# Antibody side chains against a VOC domain-containing protein

The target is a VOC domain-containing protein: MGNPILKQIGTVFIPVSDIDKAKDWYCDIFGFNGDGEILFGHLYVIQLEGTGIVLDSKIYSPEKTFQTPAFHFNTNNIEEAYQYMQSKGVKLLTGIENNHYFNFEDLDGNRLMVCKC

The starting Fv, numbered sequentially along each chain: VH: EVKLVESGGGLVKPGGSLKLSCAASGFKVKHHMMSWIRQTPEKRLEWVATIVGLRGNTYYPDSVKGRFTISKDNARNTLYLQMSSLRSGDTALYYCTRFDFVNPEETVWGQGTTVTVSS VL: DVLMTQTPLSLPVSLGDQASISCRSSQSLVDINGITNLEWYLQKPGQSPKLLIYKVSNRLSGVPDRFSGSGSGTDFTLKISRVEAEDLGVYYCFQLGVNSQTFGSGTKLEIK

Backbone model:
């Protein structure tokens, strides 16, 4: 019998406290198109190449935010990405590590990562 | 066209209060690092306040901390500076600015609004 | 707070001269990533300041190559290799940060 689970990751769910504010923030910070609708009052889908992000306000509590990065965003220039985040007032948790990555927080304290990979 | 227009300057007595406005066009204030910079009669340029991004963190030099408050109204796309306990040393031309770490050509200055603190 | 000191406060020159302006900070301007956001502005009478140099030594688009910036840590220099009439005005160094933004005292470049 073959494995019925596909070898892919569908989407990454991010717990957010306020779906409208989170949509605005993620679309501003990462340049996503803000045209999509908030589904069922608590979901916002951000489609990416190969995978996607779902902002979800129903899975949020202060204890359920990412305490370590579970994935990373990519960049071709880690220094420009860091400075871009500074200009946007993003809470930066580290400097650039090994000329390679840095950690930051979203509005709700989810620990996230940008990586030059 | 990206533009910043300050208003609300005027003559005020020491100890008084004044609120400055900066109307922005061509971009959304809520997404950027915005500052008030003042120029004294002696032509010194002095930073007085910054508010950054959607999080809206604020920063001040010690010289105005507790007396000045930067704020914004995202619906009106307007930046404010509330000044209180004004002193003669606060007399200056007050500029609204947008700074950017990545794209320095994105730096924008308004024309300024004059505040005079005099008896 | 970061303090920024410029010398000289007034710099009289003849057209065609080289001009050199110093800026010194009270503490290192090198950030956690080794980047220095030190800028130079020129303000002409009746105008708002205009950016010339960013990150110590990079000229903004349209700034003539007779302008050059250098330095590191706490000591920075702006040089103008051949002063022209359009270069006259007040020059400011500036450290750009999120929680601290400081201008130098200013240097007036003027004709002898």

All structures and effects on binding are computed from a model's view of the interface, not measured.

## VH CDR-H2 and CDR-H3

Step 1 puts glutamate in place of VH Arg55 (CDR-H2) and leucine in place of VH Phe101 (CDR-H3). Per the model, binding moves upward, and this design becomes the parent for further swaps. Glu55 still lies against target Leu107 but lacks arginine's hydrogen bond to the target Asp106 backbone. The smaller Leu101 keeps the contact with target Gln86 and the backbone bond to Ser87, while VL Asn37 gains a bond to target Gln83, perhaps because the Fv seats differently.

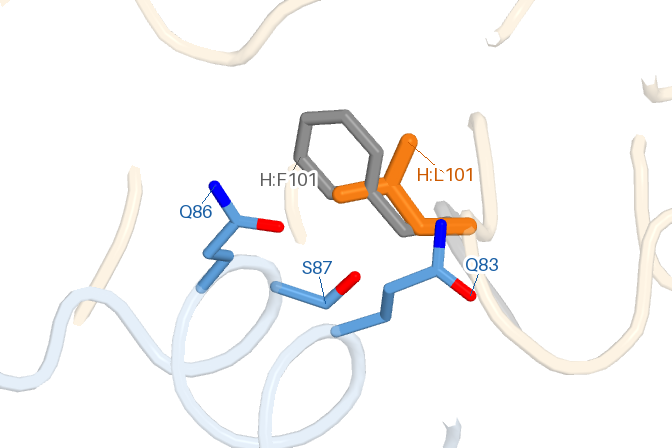
Leucine (orange) in place of VH Phe101 (gray), with target Gln83, Gln86 and Ser87 in blue. In every panel, a dashed line is a polar contact in that particular model; the text goes by what most predictions agree on, which may be fewer bonds.

Step 2 puts arginine back in place of VH Glu55, with asparagine in place of VL Gln101 (CDR-L3). The variant is predicted to be an equivalent binder, so the parent stays. Either residue at VH 55 rests on target Leu107, suggesting that charge matters little there. VL 101 makes no lasting contact.

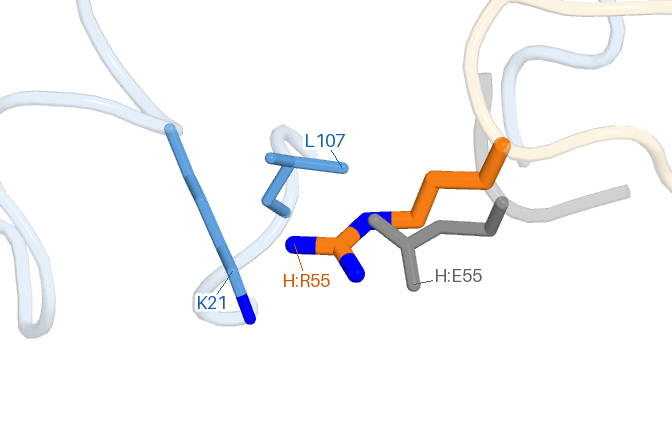
Arginine in place of VH Glu55, near target Lys21 and Leu107.

## CDR-L1 and the VH loops

Step 3 puts glutamine in place of VH Leu101 and tyrosine in place of VL Ile35 (CDR-L1). Predicted affinity declines sharply, and both swaps are dropped. The model cannot place this variant reliably. In the parent, Ile35 sits against target Glu79 and Gln83, where a ring might be too bulky, but the polar Gln101 could also be responsible.

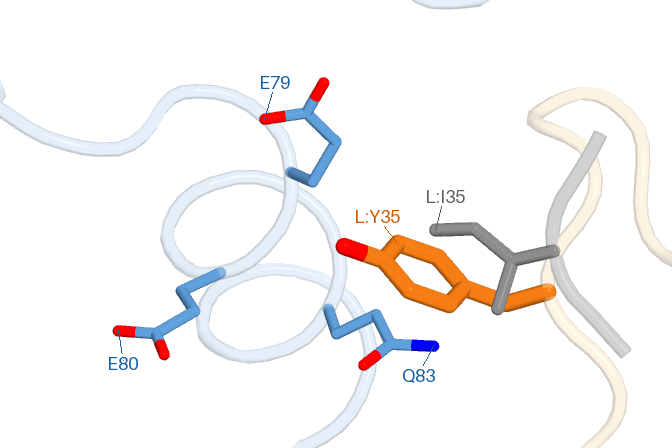
Tyrosine in place of VL Ile35, near target Glu79, Glu80 and Gln83.

Step 4 puts arginine in place of VH His32 (CDR-H1), valine in place of VL Ile32 and leucine in place of VL Asn33. Modelled binding falls steeply, and the parent stands. There, the two VL residues cover target Tyr82, Gly95 and Ile96, while VH His32 grazes target Ser87. With no trustworthy structure for the variant, the cause stays open.

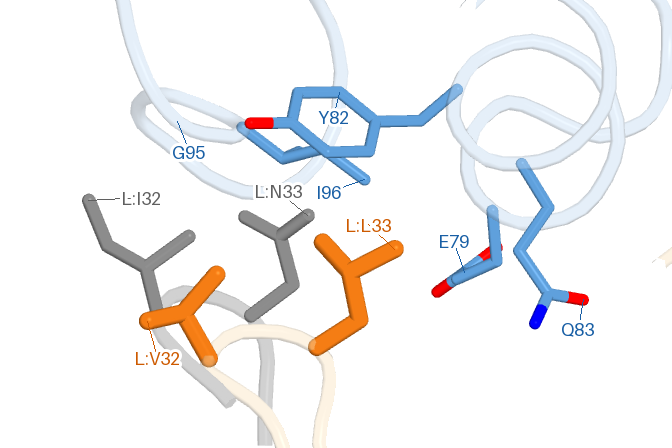
Leucine in place of VL Asn33 and valine in place of VL Ile32, near target Tyr82, Gly95 and Ile96.

Step 5 puts proline in place of VH Gly53, phenylalanine in place of VH Leu101 and serine in place of VL Asn33. The variant is a much weaker predicted binder and is discarded. Its docking is uncertain. Gly53 skims target Lys88 and Gly89 in the parent, and proline's constrained backbone might distort CDR-H2, though that swap is never tested alone.

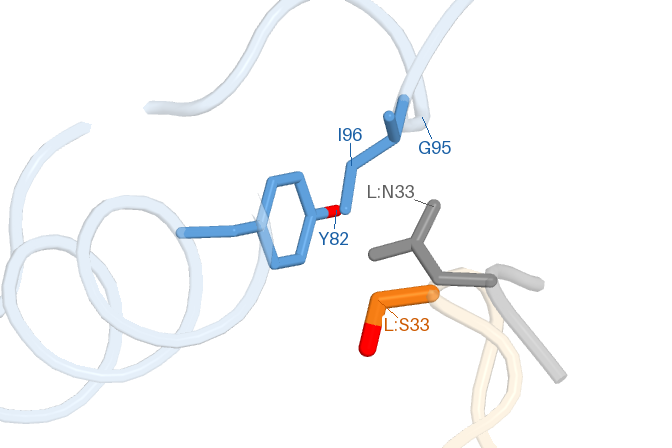
Serine in place of VL Asn33, near target Tyr82, Gly95 and Ile96.

## Around target Asp24 and Gln83

Step 6 makes three VH swaps: tyrosine in place of Leu54, aspartate in place of Gly56 and histidine in place of Asp100. Computed affinity improves, and all three carry forward. Tyr54 keeps leucine's contacts with target Asp24 and Trp25 and also reaches Leu107, plausibly because a ring spans more of this partly hydrophobic patch. Asp56 and His100 make no stable contact here but may contribute indirectly.

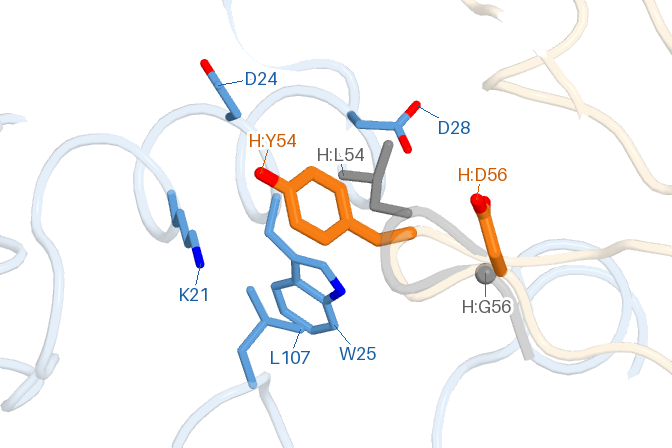
Tyrosine in place of VH Leu54 and aspartate in place of VH Gly56, near target Asp24, Trp25 and Leu107.

Step 7 puts glutamate in place of VL Ile32 and leucine in place of VL Ile35. Per the model, binding rises, giving a new parent. Glu32 leaves target Gly95 and only brushes Tyr82 and Gln86, a loose setting that may suit a charged group. Leu35 packs much as isoleucine does.

Elsewhere, VH Tyr54 gains hydrogen bonds to target Asp24, and VH His31 moves its bond there from target Asp28. VH Glu55 leaves target Leu107, and VL Asn33 loses its bond to the target Ile96 backbone, so both contacts look dispensable.

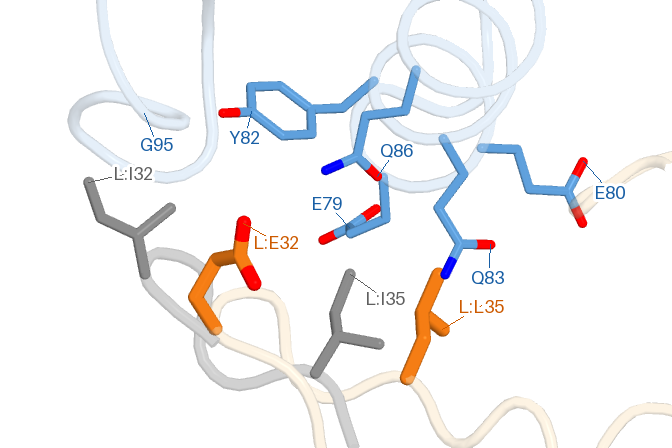
Leucine in place of VL Ile35 and glutamate in place of VL Ile32, near target Glu79, Tyr82, Gln83 and Gln86.

Step 8 puts valine in place of VH Leu101, serine in place of VL Asp31 (CDR-L1) and leucine in place of VL Val98 (CDR-L3). Set against the parent, this is a weaker predicted binder, and it is not kept. Ser31 lacks aspartate's hydrogen bond to target Gln83, and both other positions loosen on target Gln86. VH His100, which now meets target Tyr84 and Ser87 in the parent, lets go too. A new salt bridge from VL Lys55 to target Glu80 apparently cannot repay the looser hold on this helix.

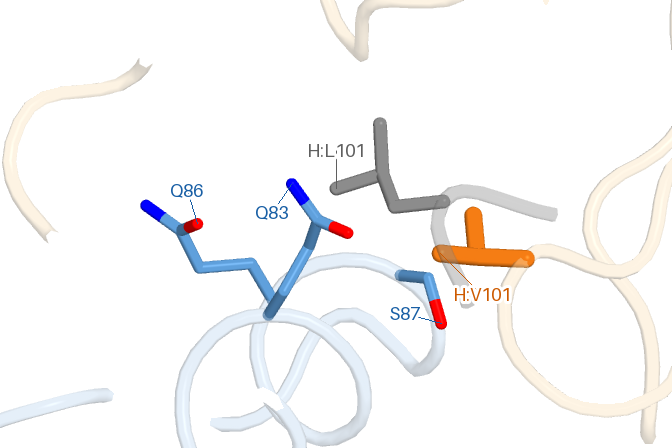
Valine in place of VH Leu101, beside target Gln83, Gln86 and Ser87.

## The periphery, CDR-H1 and CDR-H2

Step 9 puts isoleucine in place of both VH Thr58 (CDR-H2) and VH Thr107 (CDR-H3), and arginine in place of VL Gly97 (CDR-L3). Predicted affinity improves, and this becomes the parent. None of these positions steadily touches the target before or after, so the effect is presumably indirect. VH Lys28 gains a salt bridge to target Asp24, VH Met33 meets target Ser87, and VH Glu55 returns to target Leu107, although VH Tyr54 loses its bond to the target Asp24 backbone.

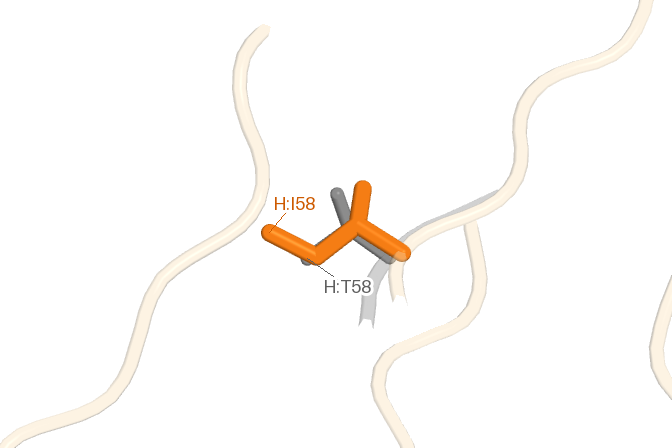
Isoleucine in place of VH Thr58, with no target residue near enough to draw.

Step 10 puts leucine in place of VH Met33 (CDR-H1) and isoleucine in place of VL Glu32. Modelled binding drops far below the parent's, so neither stays. Leu33 still meets target Ser87, and Ile32 grazes target Tyr82 and Gly95, which explains little. More telling may be that VH Lys28 and His31 lose their bonds to target Asp24, and VH Val52 leaves target Lys88. VL Asn33 regains its bond to target Ile96 without rescuing the design.

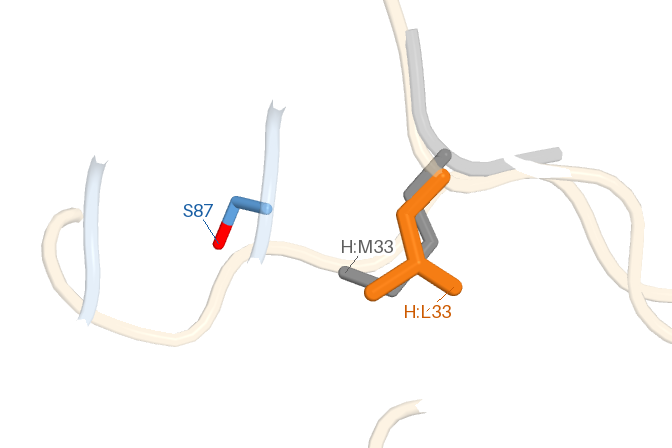
Leucine in place of VH Met33, beside target Ser87.

Step 11 stays within VH: tyrosine in place of His32, arginine in place of Tyr54 and leucine in place of Asn57. The variant is computed to be a far weaker binder and is set aside. No dependable complex emerges. The swaps remove the ring lying on target Trp25 and Leu107 and the amide bonded to the target Gly89 backbone, and either loss could matter, as could the added bulk at VH 32.

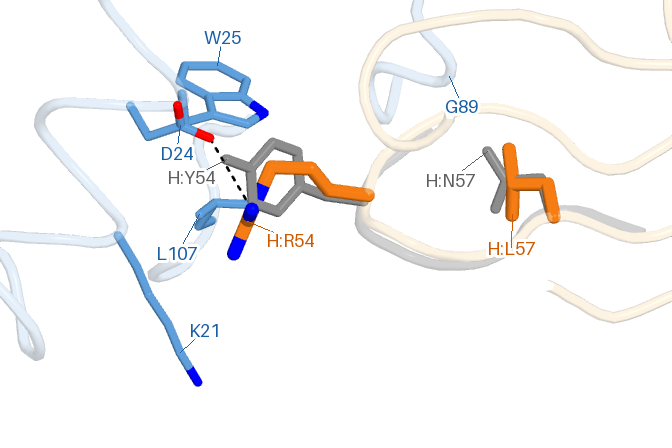
Arginine in place of VH Tyr54 and leucine in place of VH Asn57, near target Asp24, Trp25, Gly89 and Leu107.

## The loops facing target Glu79 to Ser87

Step 12 puts arginine in place of VH His31, aspartate in place of VL Asn33 and tryptophan in place of VL Asn37 (CDR-L1). Expected affinity declines steeply, and the parent remains. The model settles on no clear placement, so the clues come from the parent. Asp33 would bring negative charge beside target Glu79, Trp37 replaces a small partner of target Gln83, and Arg31 may disturb the bond to target Asp24.

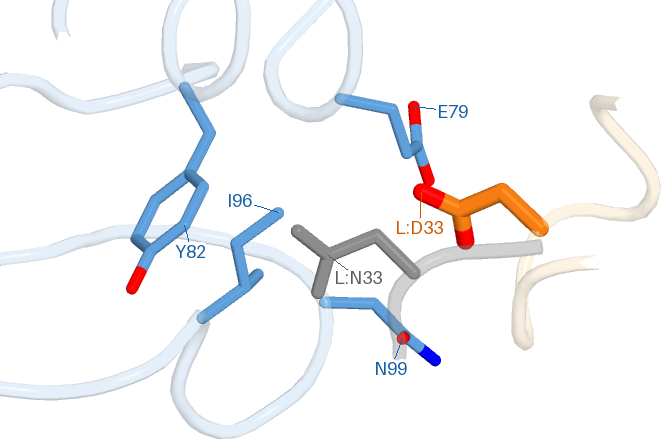
Aspartate in place of VL Asn33, laid onto the parent's pose near target Glu79, Tyr82 and Ile96.

Step 13 puts arginine in place of VL Asp31 and serine in place of VL Asn33. Per the model, binding moves neither up nor down, and the parent is retained. VL 31 and VL Lys55 lose their hydrogen bonds to target Gln83, but Ser33 supplies one, and VL Glu32 now bonds to target Gln86. The polar partners of these glutamines seem partly interchangeable.

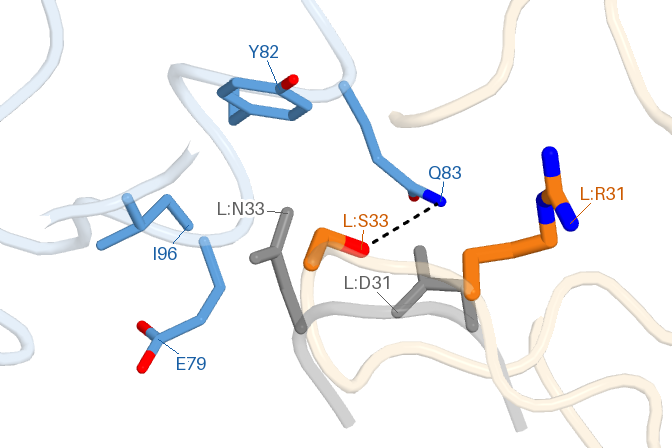
Serine in place of VL Asn33 and arginine in place of VL Asp31, near target Glu79, Tyr82, Gln83 and Ile96.

Step 14 puts aspartate in place of VH Tyr54, valine in place of VH Leu101 and tyrosine in place of VL Asp31. The variant is a much weaker predicted binder and goes no further. Asp54 holds no steady contact, plausibly repelled by target Asp24, which also loses its bonds to VH Lys28 and His31. As in step 8, Val101 gives up target Gln86 and VL 31 loses its bond to target Gln83.

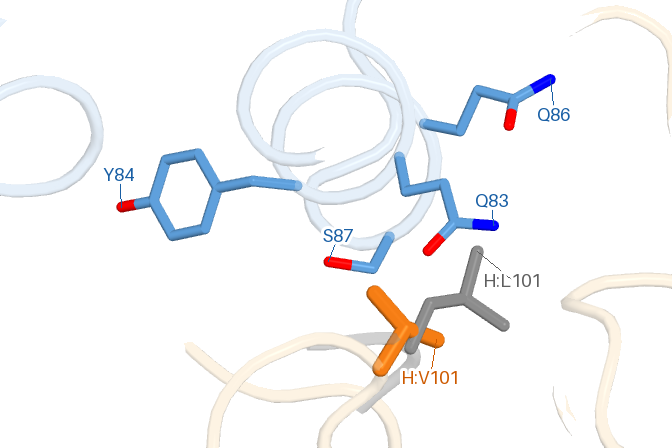
Valine in place of VH Leu101, near target Gln83, Tyr84, Gln86 and Ser87.

Step 15 puts phenylalanine in place of VH Leu101, glutamate in place of VL Lys55 (CDR-L2) and tryptophan in place of VL Val98. Computed affinity declines sharply, and the swaps are dropped. Without a reliable complex, the reasons are conjecture: two rings may crowd target Gln86, and Glu55 turns a partner of target Gln83 into an acid near target Glu80.

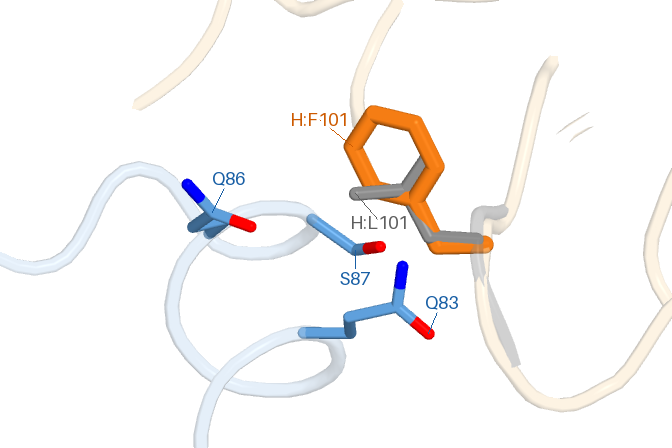
Phenylalanine in place of VH Leu101, near target Gln83, Gln86 and Ser87.

## The whole interface

The best design is that of step 9, with a confidently modelled interface and far better predicted binding than the start: VH: EVKLVESGGGLVKPGGSLKLSCAASGFKVKHHMMSWIRQTPEKRLEWVATIVGYEDNIYYPDSVKGRFTISKDNARNTLYLQMSSLRSGDTALYYCTRFHLVNPEEIVWGQGTTVTVSS VL: DVLMTQTPLSLPVSLGDQASISCRSSQSLVDENGLTNLEWYLQKPGQSPKLLIYKVSNRLSGVPDRFSGSGSGTDFTLKISRVEAEDLGVYYCFQLRVNSQTFGSGTKLEIK

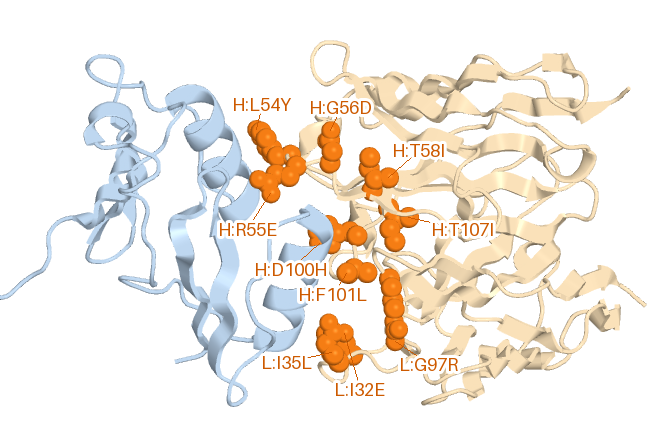
The final complex, with the target pale blue, the binder pale orange and side chains changed from the start as orange spheres.

The predictions favor a binder that holds two patches together. At target Asp24, they favor basic or hydrogen-bonding partners, here VH Lys28, Lys30 and His31, along with VH Tyr54, whose ring also covers target Trp25 and Leu107.

Along the target helix from Glu79 to Lys88, they favor medium-sized aliphatic side chains (VH Met33, Leu101 and Val102; VL Leu35 and Val98) and polar partners for target Gln83 (VL Asp31, Asn37 and Lys55). VH Val52 and Asn57 extend the contact to target Gly89.

Because the swaps come in groups, the warnings are tentative. The predictions disfavor designs that put a charge at VH 54, proline at VH 53, acids at VL 33 or 55, or large rings against target Gln83 and Gln86.